# Replacements along a minibinder's edge strand and helices against a Muribaculaceae N-acetyltransferase

An exposed β-strand offers backbone groups that a binder can satisfy only by lying alongside in register, while also accommodating the mixed greasy and polar side chains on either face. That was the problem posed by the N-terminal strand of this N-acetyltransferase from Muribaculaceae, whose sequence here may be one domain of the protein.

Target: MIIQEQKWANHTRILIVDEYASVQLEIFDKPQFGSLNITAFIYNLWTDPDHRRKGYAKRMLAAAEREAASHGQSSVFLDWNLKDTPQAIREWYMRNGYAEVGFNSTGDYSRLKKELNTTKR

Starting 70-residue minibinder: NMDIKRVYERIKGFLSDDQKEVMQKMIKTGANKAVTEKAVGVYSPEEDILYIDVETDEGIVHTKIRVEDN

Predicted complex (target, then binder):
Amino acid sequence: MIIQEQKWANHTRILIVDEYASVQLEIFDKPQFGSLNITAFIYNLWTDPDHRRKGYAKRMLAAAEREAASHGQSSVFLDWNLKDTPQAIREWYMRNGYAEVGFNSTGDYSRLKKELNTTKR
Amino acid sequence: NMDIKRVYERIKGFLSDDQKEVMQKMIKTGANKAVTEKAVGVYSPEEDILYIDVETDEGIVHTKIRVEDN
Repeated sequence: MIIQEQKWANHTRILIVDEYASVQLEIFDKPQFGSLNITAFIYNLWTDPDHRRKGYAKRMLAAAEREAASHGQSSVFLDWNLKDTPQAIREWYMRNGYAEVGFNSTGDYSRLKKELNTTKR
Repeated sequence: NMDIKRVYERIKGFLSDDQKEVMQKMIKTGANKAVTEKAVGVYSPEEDILYIDVETDEGIVHTKIRVEDN
């Protein structure tokens, strides 16, 4: 997999790319999004439609979580679209250690959080 | 060792124009270093890391690119 880390003045943007999948991670120097104190946010988790259900998404998610932990993050957040995403996707995130902690500002997305374990390996 | 051309083709949709320009120059010349008007690219064989620094109005954006085994 290819890992691109871009360090900007106030945040770090990480892109992780493999053959059939990709994910982005944003790490903020200062907490974002109000009272949740978000400093690490996973977004644009993508799998090639022709290669779904082969574990690519799980590998990208795990890679983003490892990169967040290596950058000193104790948790990661992501938003899950309530309207356009099957209920099975919510269950899949739960199986990967995510819990619902609220909604985004418009209420269209459920906000999920995972606590990271940086000492497990 | 990193194949910089293959990496470029896989991630070019995520690169700024200034990042593309300096990477393309490295690919064209085959050199471990290239300099453009706004950017410097350096490949470190010892680390197997490509470094790209781009000057912007808001400061320098520091990019590191590496390849990991799955």

Nothing was measured: all structures were computed, and every effect on binding was judged from a model's assessment of the interface.

The binder's fourth strand initially paired with the backbone of target Met1, Ile3, Glu5 and Lys7. Its first helix lay against target Ile2, Leu15 and Val17, and binder Gln19, in the second helix, hydrogen-bonded to target Gln6. Each variant was made from, and compared with, the best so far, called the working design. Residues are the binder's unless marked as the target's.

## His62→Arg/Val67→Ile/Glu68→Phe

In the edge strand, His62 paired with target Lys7, Val67 grazed target Met1 and Ile2, and Glu68 paired with target Met1 near the like-charged target Glu67. Predicted binding was sharply reduced. Ile67 and Phe68 gained packing, but Arg62 lost the backbone bond, suggesting that new hydrophobic contact could not offset a frayed pairing.

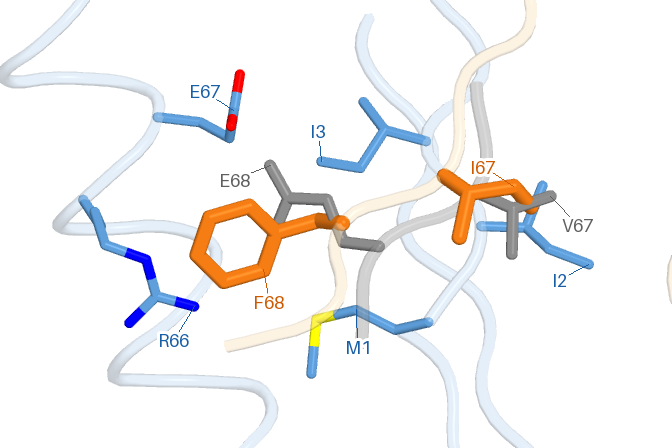
Glu68→Phe and Val67→Ile by target Met1, Ile2, Ile3, Arg66 and Glu67, with old side chains gray, new ones orange and target residues blue. Here and below, any dashes link polar atoms that lie close in one sampled model; the discussion ignores those that don't recur across predictions.

## Lys64→Ser/Val67→Glu/Asp69→Glu

Lys64 paired with target Glu5, Val67 made only light contact, and loop residue Asp69 had no steady partner. Predicted binding was essentially unchanged. Ser64 kept the backbone bond, which needs no long side chain. Arg10 lost its hydrogen bond to the backbone of target Asp18 and packed against target Val17.

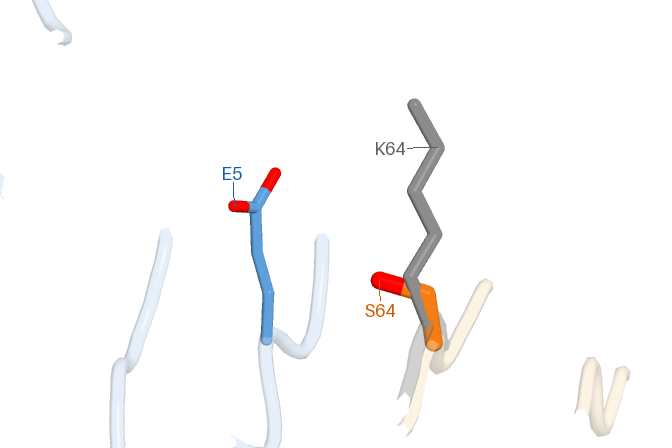
Lys64→Ser beside target Glu5.

## Arg66→Tyr/Val67→Glu/Asn70→Ile

Arg66 paired with and packed against target Ile3 and formed a salt bridge to target Glu67; Val67 and Asn70 brushed target Met1. Predicted binding held level. Tyr66 kept the Ile3 contacts and hydrogen-bonded to target Glu5 and Glu67, perhaps compensating for the salt bridge. Ile70 packed on target Met1 and Arg66.

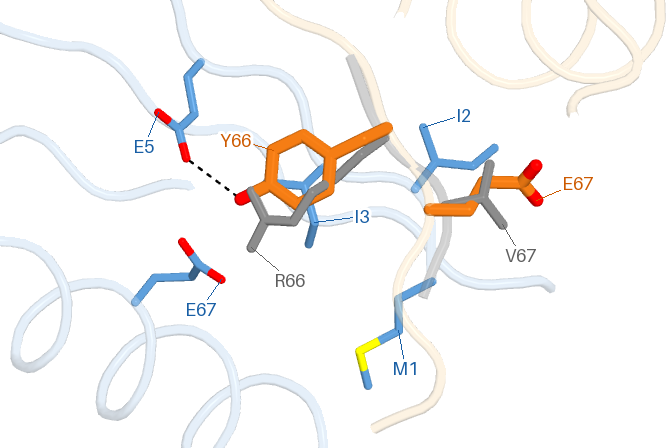
Arg66→Tyr and Val67→Glu by target Met1, Ile2, Ile3, Glu5 and Glu67.

## Arg10→Gln/Ile11→Met/Ile65→Glu

Helix residues Arg10 and Ile11 covered target Ile2, with Ile11 also on target Val17, while Ile65 rested on target Gln4. These replacements reduced predicted binding. Yet Gln10 kept arginine's contacts, Met11 reached further, and Glu65 hydrogen-bonded to target Gln4. Partly burying a carboxylate may have cost more than that bond returned.

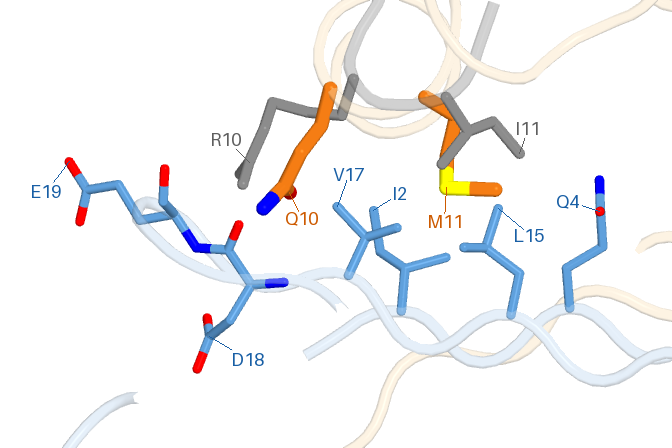
Ile11→Met and Arg10→Gln among target Ile2, Gln4, Leu15, Val17, Asp18 and Glu19.

## Phe14→Leu/Ile60→Met/Thr63→Phe

Phe14 packed on target Leu15, Ile60 skimmed target Lys7, and Thr63 lay against target Gln4 and Gln6. Predicted binding fell. Leu14 made only faint contact, and Phe63 placed a bulky ring against the polar glutamines; either could have contributed.

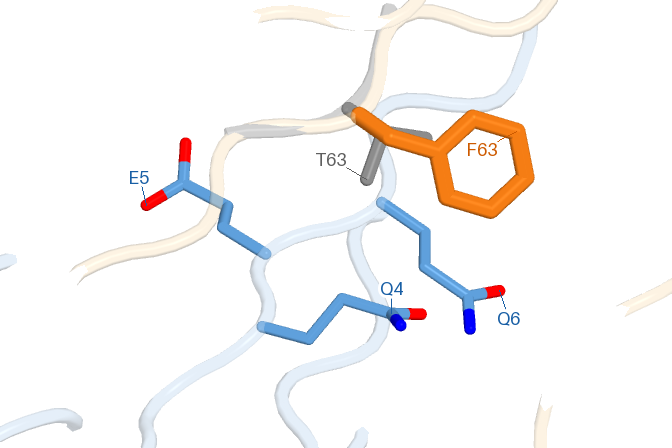
Thr63→Phe by target Gln4, Glu5 and Gln6.

## Leu15→Tyr/Ile60→Asn/Arg66→Pro

Loop residue Leu15 and strand residue Ile60 lightly touched target Gln4 and Lys7 respectively, and Arg66 paired with target Ile3. The reduction in predicted binding was large, and the binder could not be placed reliably. Proline lacks an amide hydrogen and distorts strands, making it the likeliest cause.

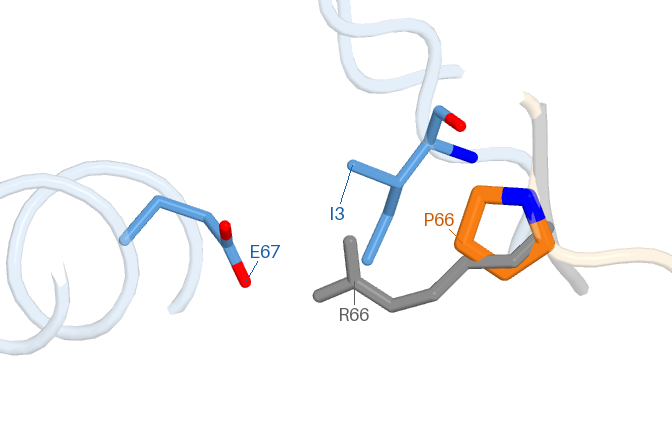
Arg66→Pro, overlaid on the earlier design's pose, by target Ile3 and Glu67.

## Val61→Phe/His62→Tyr/Lys64→Asn

Val61 packed on target Trp8, while His62 and Lys64 paired with target Lys7 and Glu5. The variant had reduced predicted binding. Pairing survived and Phe61 also reached target Gln6. The Arg10 hydrogen bond disappeared, but it had done so before without penalty, so the contacts offered no clear explanation.

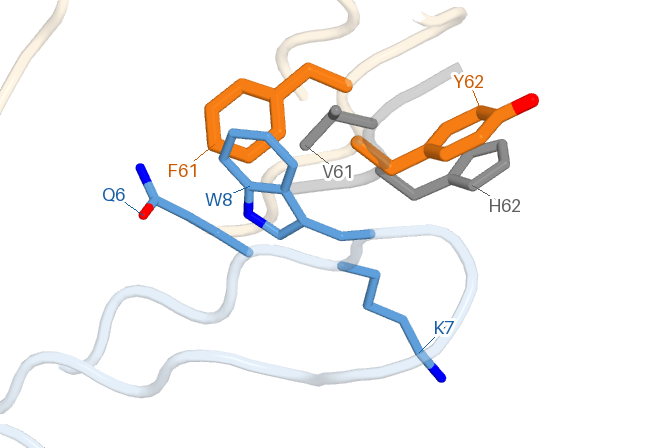
Val61→Phe and His62→Tyr by target Gln6, Lys7 and Trp8.

## Ile11→Ala/Val67→Thr/Glu68→His

Ile11 packed on target Ile2 and Val17, Val67 was peripheral, and Glu68 contacted target Met1 and Ile3. Predicted binding dropped steeply. His68 kept those contacts without the charge repulsion, but Ala11 scarcely reached target Ile2, probably leaving the hydrophobic patch underfilled.

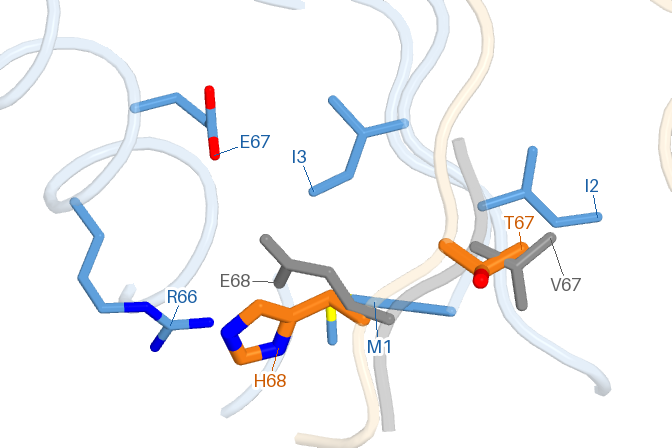
Glu68→His and Val67→Thr by target Met1, Ile2, Ile3, Arg66 and Glu67.

## Phe14→Leu/Leu15→Phe/Lys64→Asn

Phe14 sat on target Leu15, the binder's own Leu15 grazed target Gln4, and Lys64 paired with target Glu5. Predicted binding was reduced. Leu14 and Asn64 kept their predecessors' contacts and Phe15 packed on target Gln4. Asparagine's low strand propensity may have mattered, though it was not tested alone.

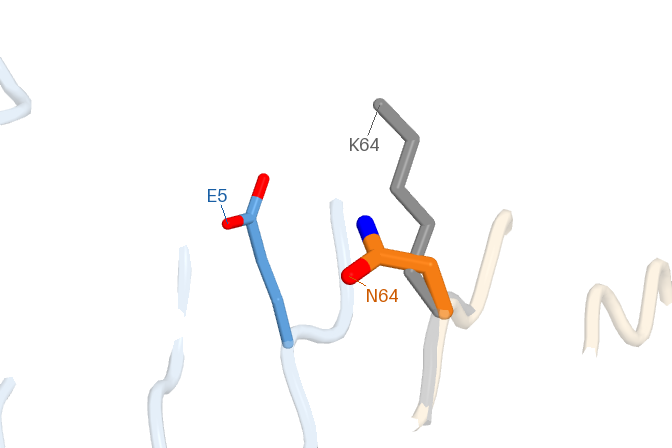
Lys64→Asn beside target Glu5.

## Arg10→Val/Phe14→Val/Arg66→Gln

Arg10 reached target Ile2 and Asp18, Phe14 covered target Leu15, and Arg66 engaged target Ile3 and Glu67. A large loss of predicted binding followed. Both valines still packed, but Val10 could offer no side-chain hydrogen bond and Gln66 kept only its backbone pairing. Thinner contact in both regions probably added up.

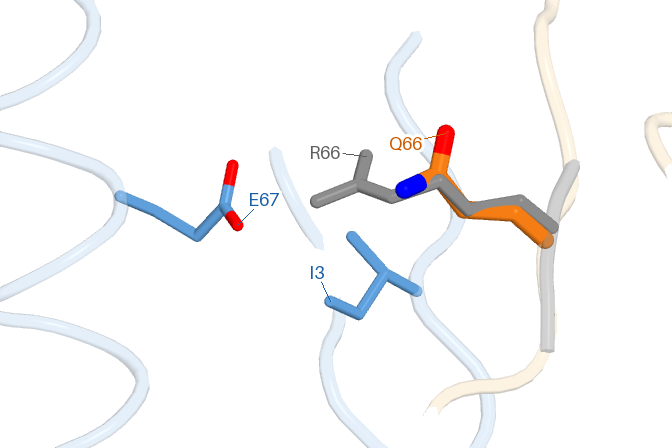
Arg66→Gln by target Ile3 and Glu67.

## His62→Asp/Lys64→His/Ile65→Val

His62 and Lys64 paired with target Lys7 and Glu5, and Ile65 packed on target Gln4. Predicted binding was greatly reduced. Those contacts all persisted, though the Arg10 hydrogen bond did not. Aspartate's poor fit to strands and valine's smaller bulk were possible causes.

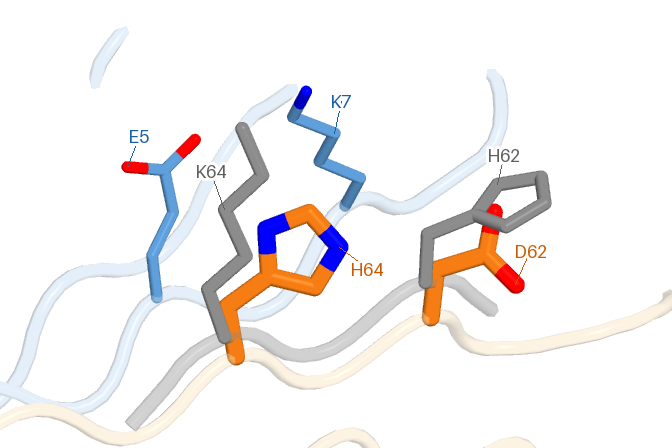
Lys64→His and His62→Asp by target Glu5 and Lys7.

## His62→Gln/Lys64→Thr/Asn70→Asp

The replacements fell on the partners of target Lys7 and Glu5 and on terminal Asn70, which brushed target Met1 and Asp18. Predicted binding declined. Pairing was intact and Asp70 no longer touched target Asp18. Added negative charge near an acidic surface was a possible, unconfirmed reason.

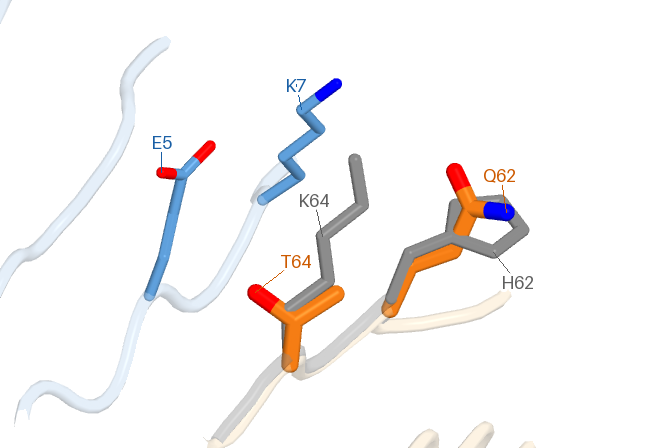
His62→Gln and Lys64→Thr by target Glu5 and Lys7.

## Val7→Ala/Arg10→Asn/Lys64→Leu

Val7 and Arg10 both packed on target Ile2, and Lys64 paired with target Glu5. The result was much reduced predicted binding. Leu64 added packing on target Glu5, but Ala7 hardly reached target Ile2 and Asn10 made no bond to target Asp18. Shorter side chains probably loosened the helix's hold.

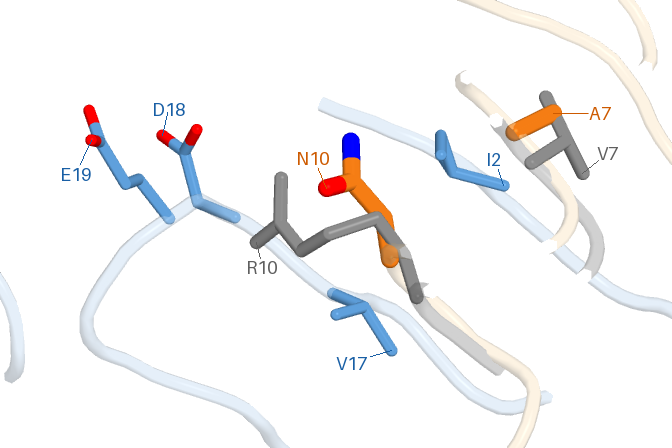
Arg10→Asn and Val7→Ala by target Ile2, Val17, Asp18 and Glu19.

## Arg10→Asn/Ile11→Phe/Lys64→Tyr

Arg10 and Ile11 lay over target Ile2, and Lys64 faced target Glu5. Predicted binding fell drastically, with no dependable bound arrangement. A rigid ring at position 11 may have crowded the patch, but no contacts were available to check this.

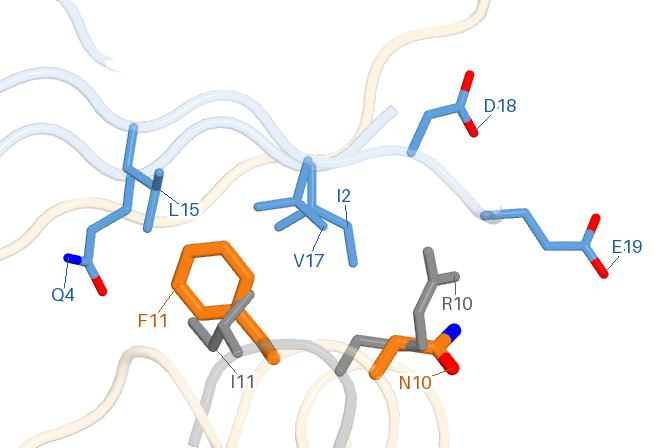
Ile11→Phe and Arg10→Asn among target Ile2, Gln4, Leu15, Val17, Asp18 and Glu19.

## Thr63→Ser/Lys64→Ser/Val67→Glu

Thr63 packed on target Gln4 and Gln6, Lys64 paired with target Glu5, and Val67 grazed target Met1 and Ile2. Predicted binding improved, and this became the working design.

Ser63 hydrogen-bonded to target Gln6, and Gln19 gained a bond to target Gln4. Arg10 lost its Asp18 bond but, along with Phe14, packed on target Val17. Ser64 and Glu67 had been neutral alongside Asp69→Glu, which pointed to Ser63 without strictly isolating it. Removing threonine's methyl group may have made room for the polar network.

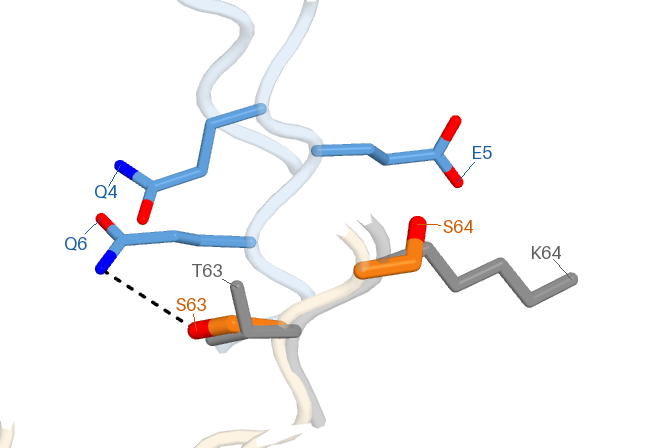
Thr63→Ser and Lys64→Ser by target Gln4, Glu5 and Gln6.

## Arg10→Lys/Gly41→Ala/Ser63→Thr

Arg10 now packed on target Ile2, Val17 and Glu19, Gly41 in the second strand had no steady contact, and Ser63 bonded to target Gln6. Predicted binding was reduced. Lys10 retained only target Ile2, Thr63 reverted to packing, and Gln19 lost its bond to target Gln4. This fitted a preference for serine, though the lysine could share responsibility.

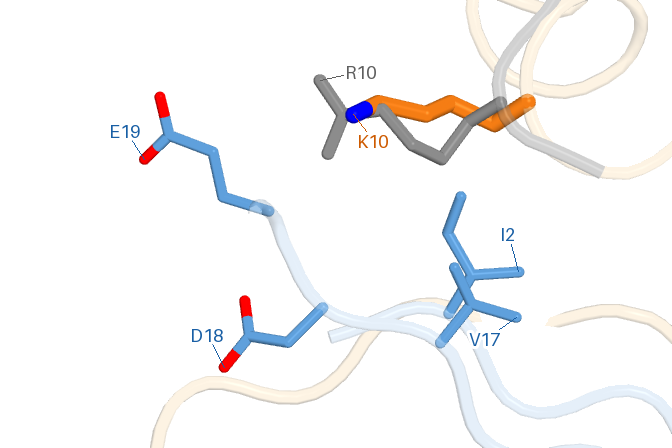
Arg10→Lys by target Ile2, Val17, Asp18 and Glu19.

## Leu15→Ser/Gln24→Glu/Gly41→Ala

Leu15 only skimmed target Gln4; Gln24, in the second helix, and Gly41 had no steady partners. Predicted binding improved, and the variant was carried forward as the working design.

None of the new residues contacted the target steadily. Ile11 shifted from target Ile2 and Val17 to target Leu15, Arg10 left target Val17, and Val61 gained target Gln6. The benefit was probably indirect, through the binder's fold or seating, and could not be assigned to one replacement.

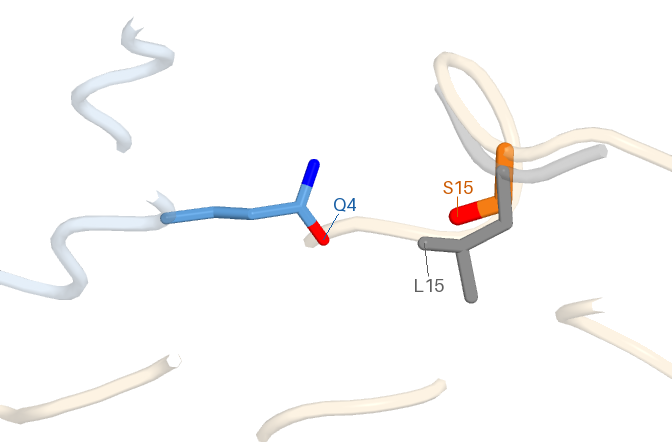
Leu15→Ser near target Gln4.

## Asp57→Lys/His62→Lys/Ser64→Thr

Loop residue Asp57 had no lasting contact, while His62 and Ser64 paired with target Lys7 and Glu5. No real change in predicted binding resulted, and the working design stayed. Lys62 and Thr64 kept the pairing, consistent with a mainly backbone role at both positions.

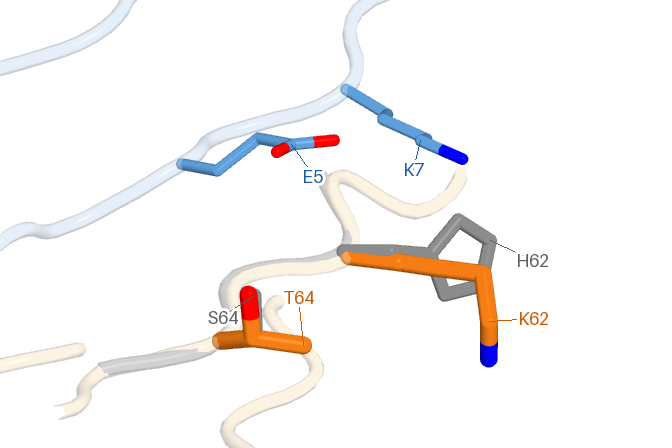
His62→Lys and Ser64→Thr by target Glu5 and Lys7.

## Phe14→Leu/Ile60→Arg/Glu68→Asp

Phe14 packed on target Leu15 and Val17, Ile60 brushed target Lys7, and Glu68 paired with target Met1. Predicted binding was about the same, so the variant was not kept. Asp68 preserved both the pairing and the repulsion. Leu14 touched only lightly, and Gln19 and Ser63 lost their bonds to target Gln6. Ile11 returned to target Ile2 and Val17, perhaps compensating.

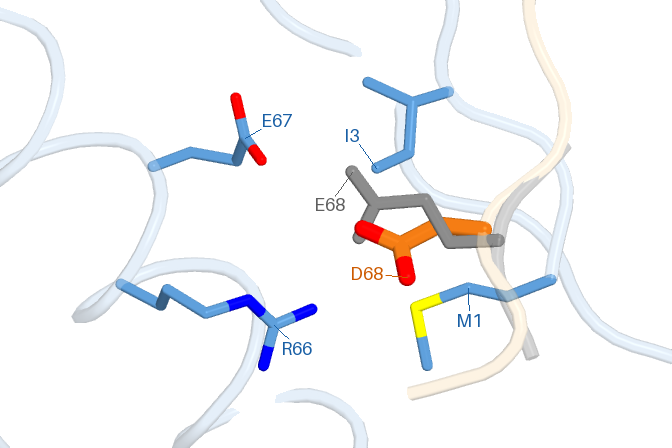
Glu68→Asp by target Met1, Ile3, Arg66 and Glu67.

## What this target wants from a binder

The best design carried Leu15→Ser/Gln24→Glu/Gly41→Ala/Thr63→Ser/Lys64→Ser/Val67→Glu. Its interface was confidently modelled, and its predicted binding was greatly improved over the start.

Final sequence: NMDIKRVYERIKGFSSDDQKEVMEKMIKTGANKAVTEKAVAVYSPEEDILYIDVETDEGIVHSSIREEDN

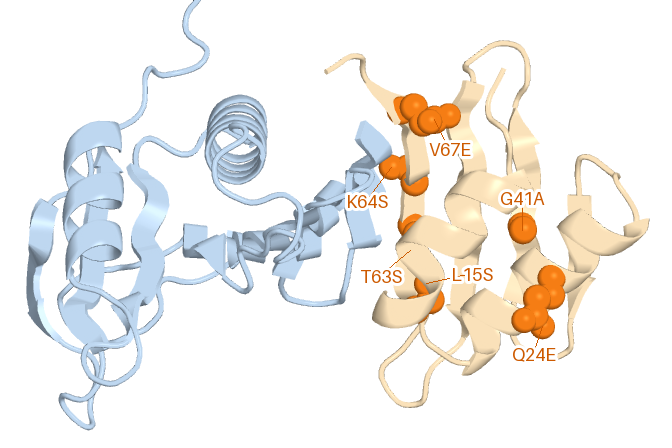
The final complex, with the target pale blue, the binder pale orange and side chains differing from the start as orange spheres.

Because replacements came in groups, preferences at single positions remained inferences. The predictions favored an unbroken edge strand, with positions 62, 64, 66 and 68 pairing with target Lys7, Glu5, Ile3 and Met1. Serine or threonine suited position 64. At 66, arginine or tyrosine could both cover target Ile3 and engage target Glu67. An acid was tolerated at 68, and variants that removed it fared no better.

Target Gln4 and Gln6 appeared best served by a small hydroxyl at 63 together with Gln19, flanked by aliphatic Val61, which also met target Trp8, and Ile65. On the helix, the predictions favored Val7, the long Arg10 and Ile11 over the patch formed by target Ile2, Leu15 and Val17. Phe14 completed that cover, although leucine was tolerated once.

The predictions argued against proline in the paired strand, trimming the helix's contact residues, substituting for Arg10, and placing aromatic rings at 11 or 63. Additional contacts alone did not reliably improve predicted binding.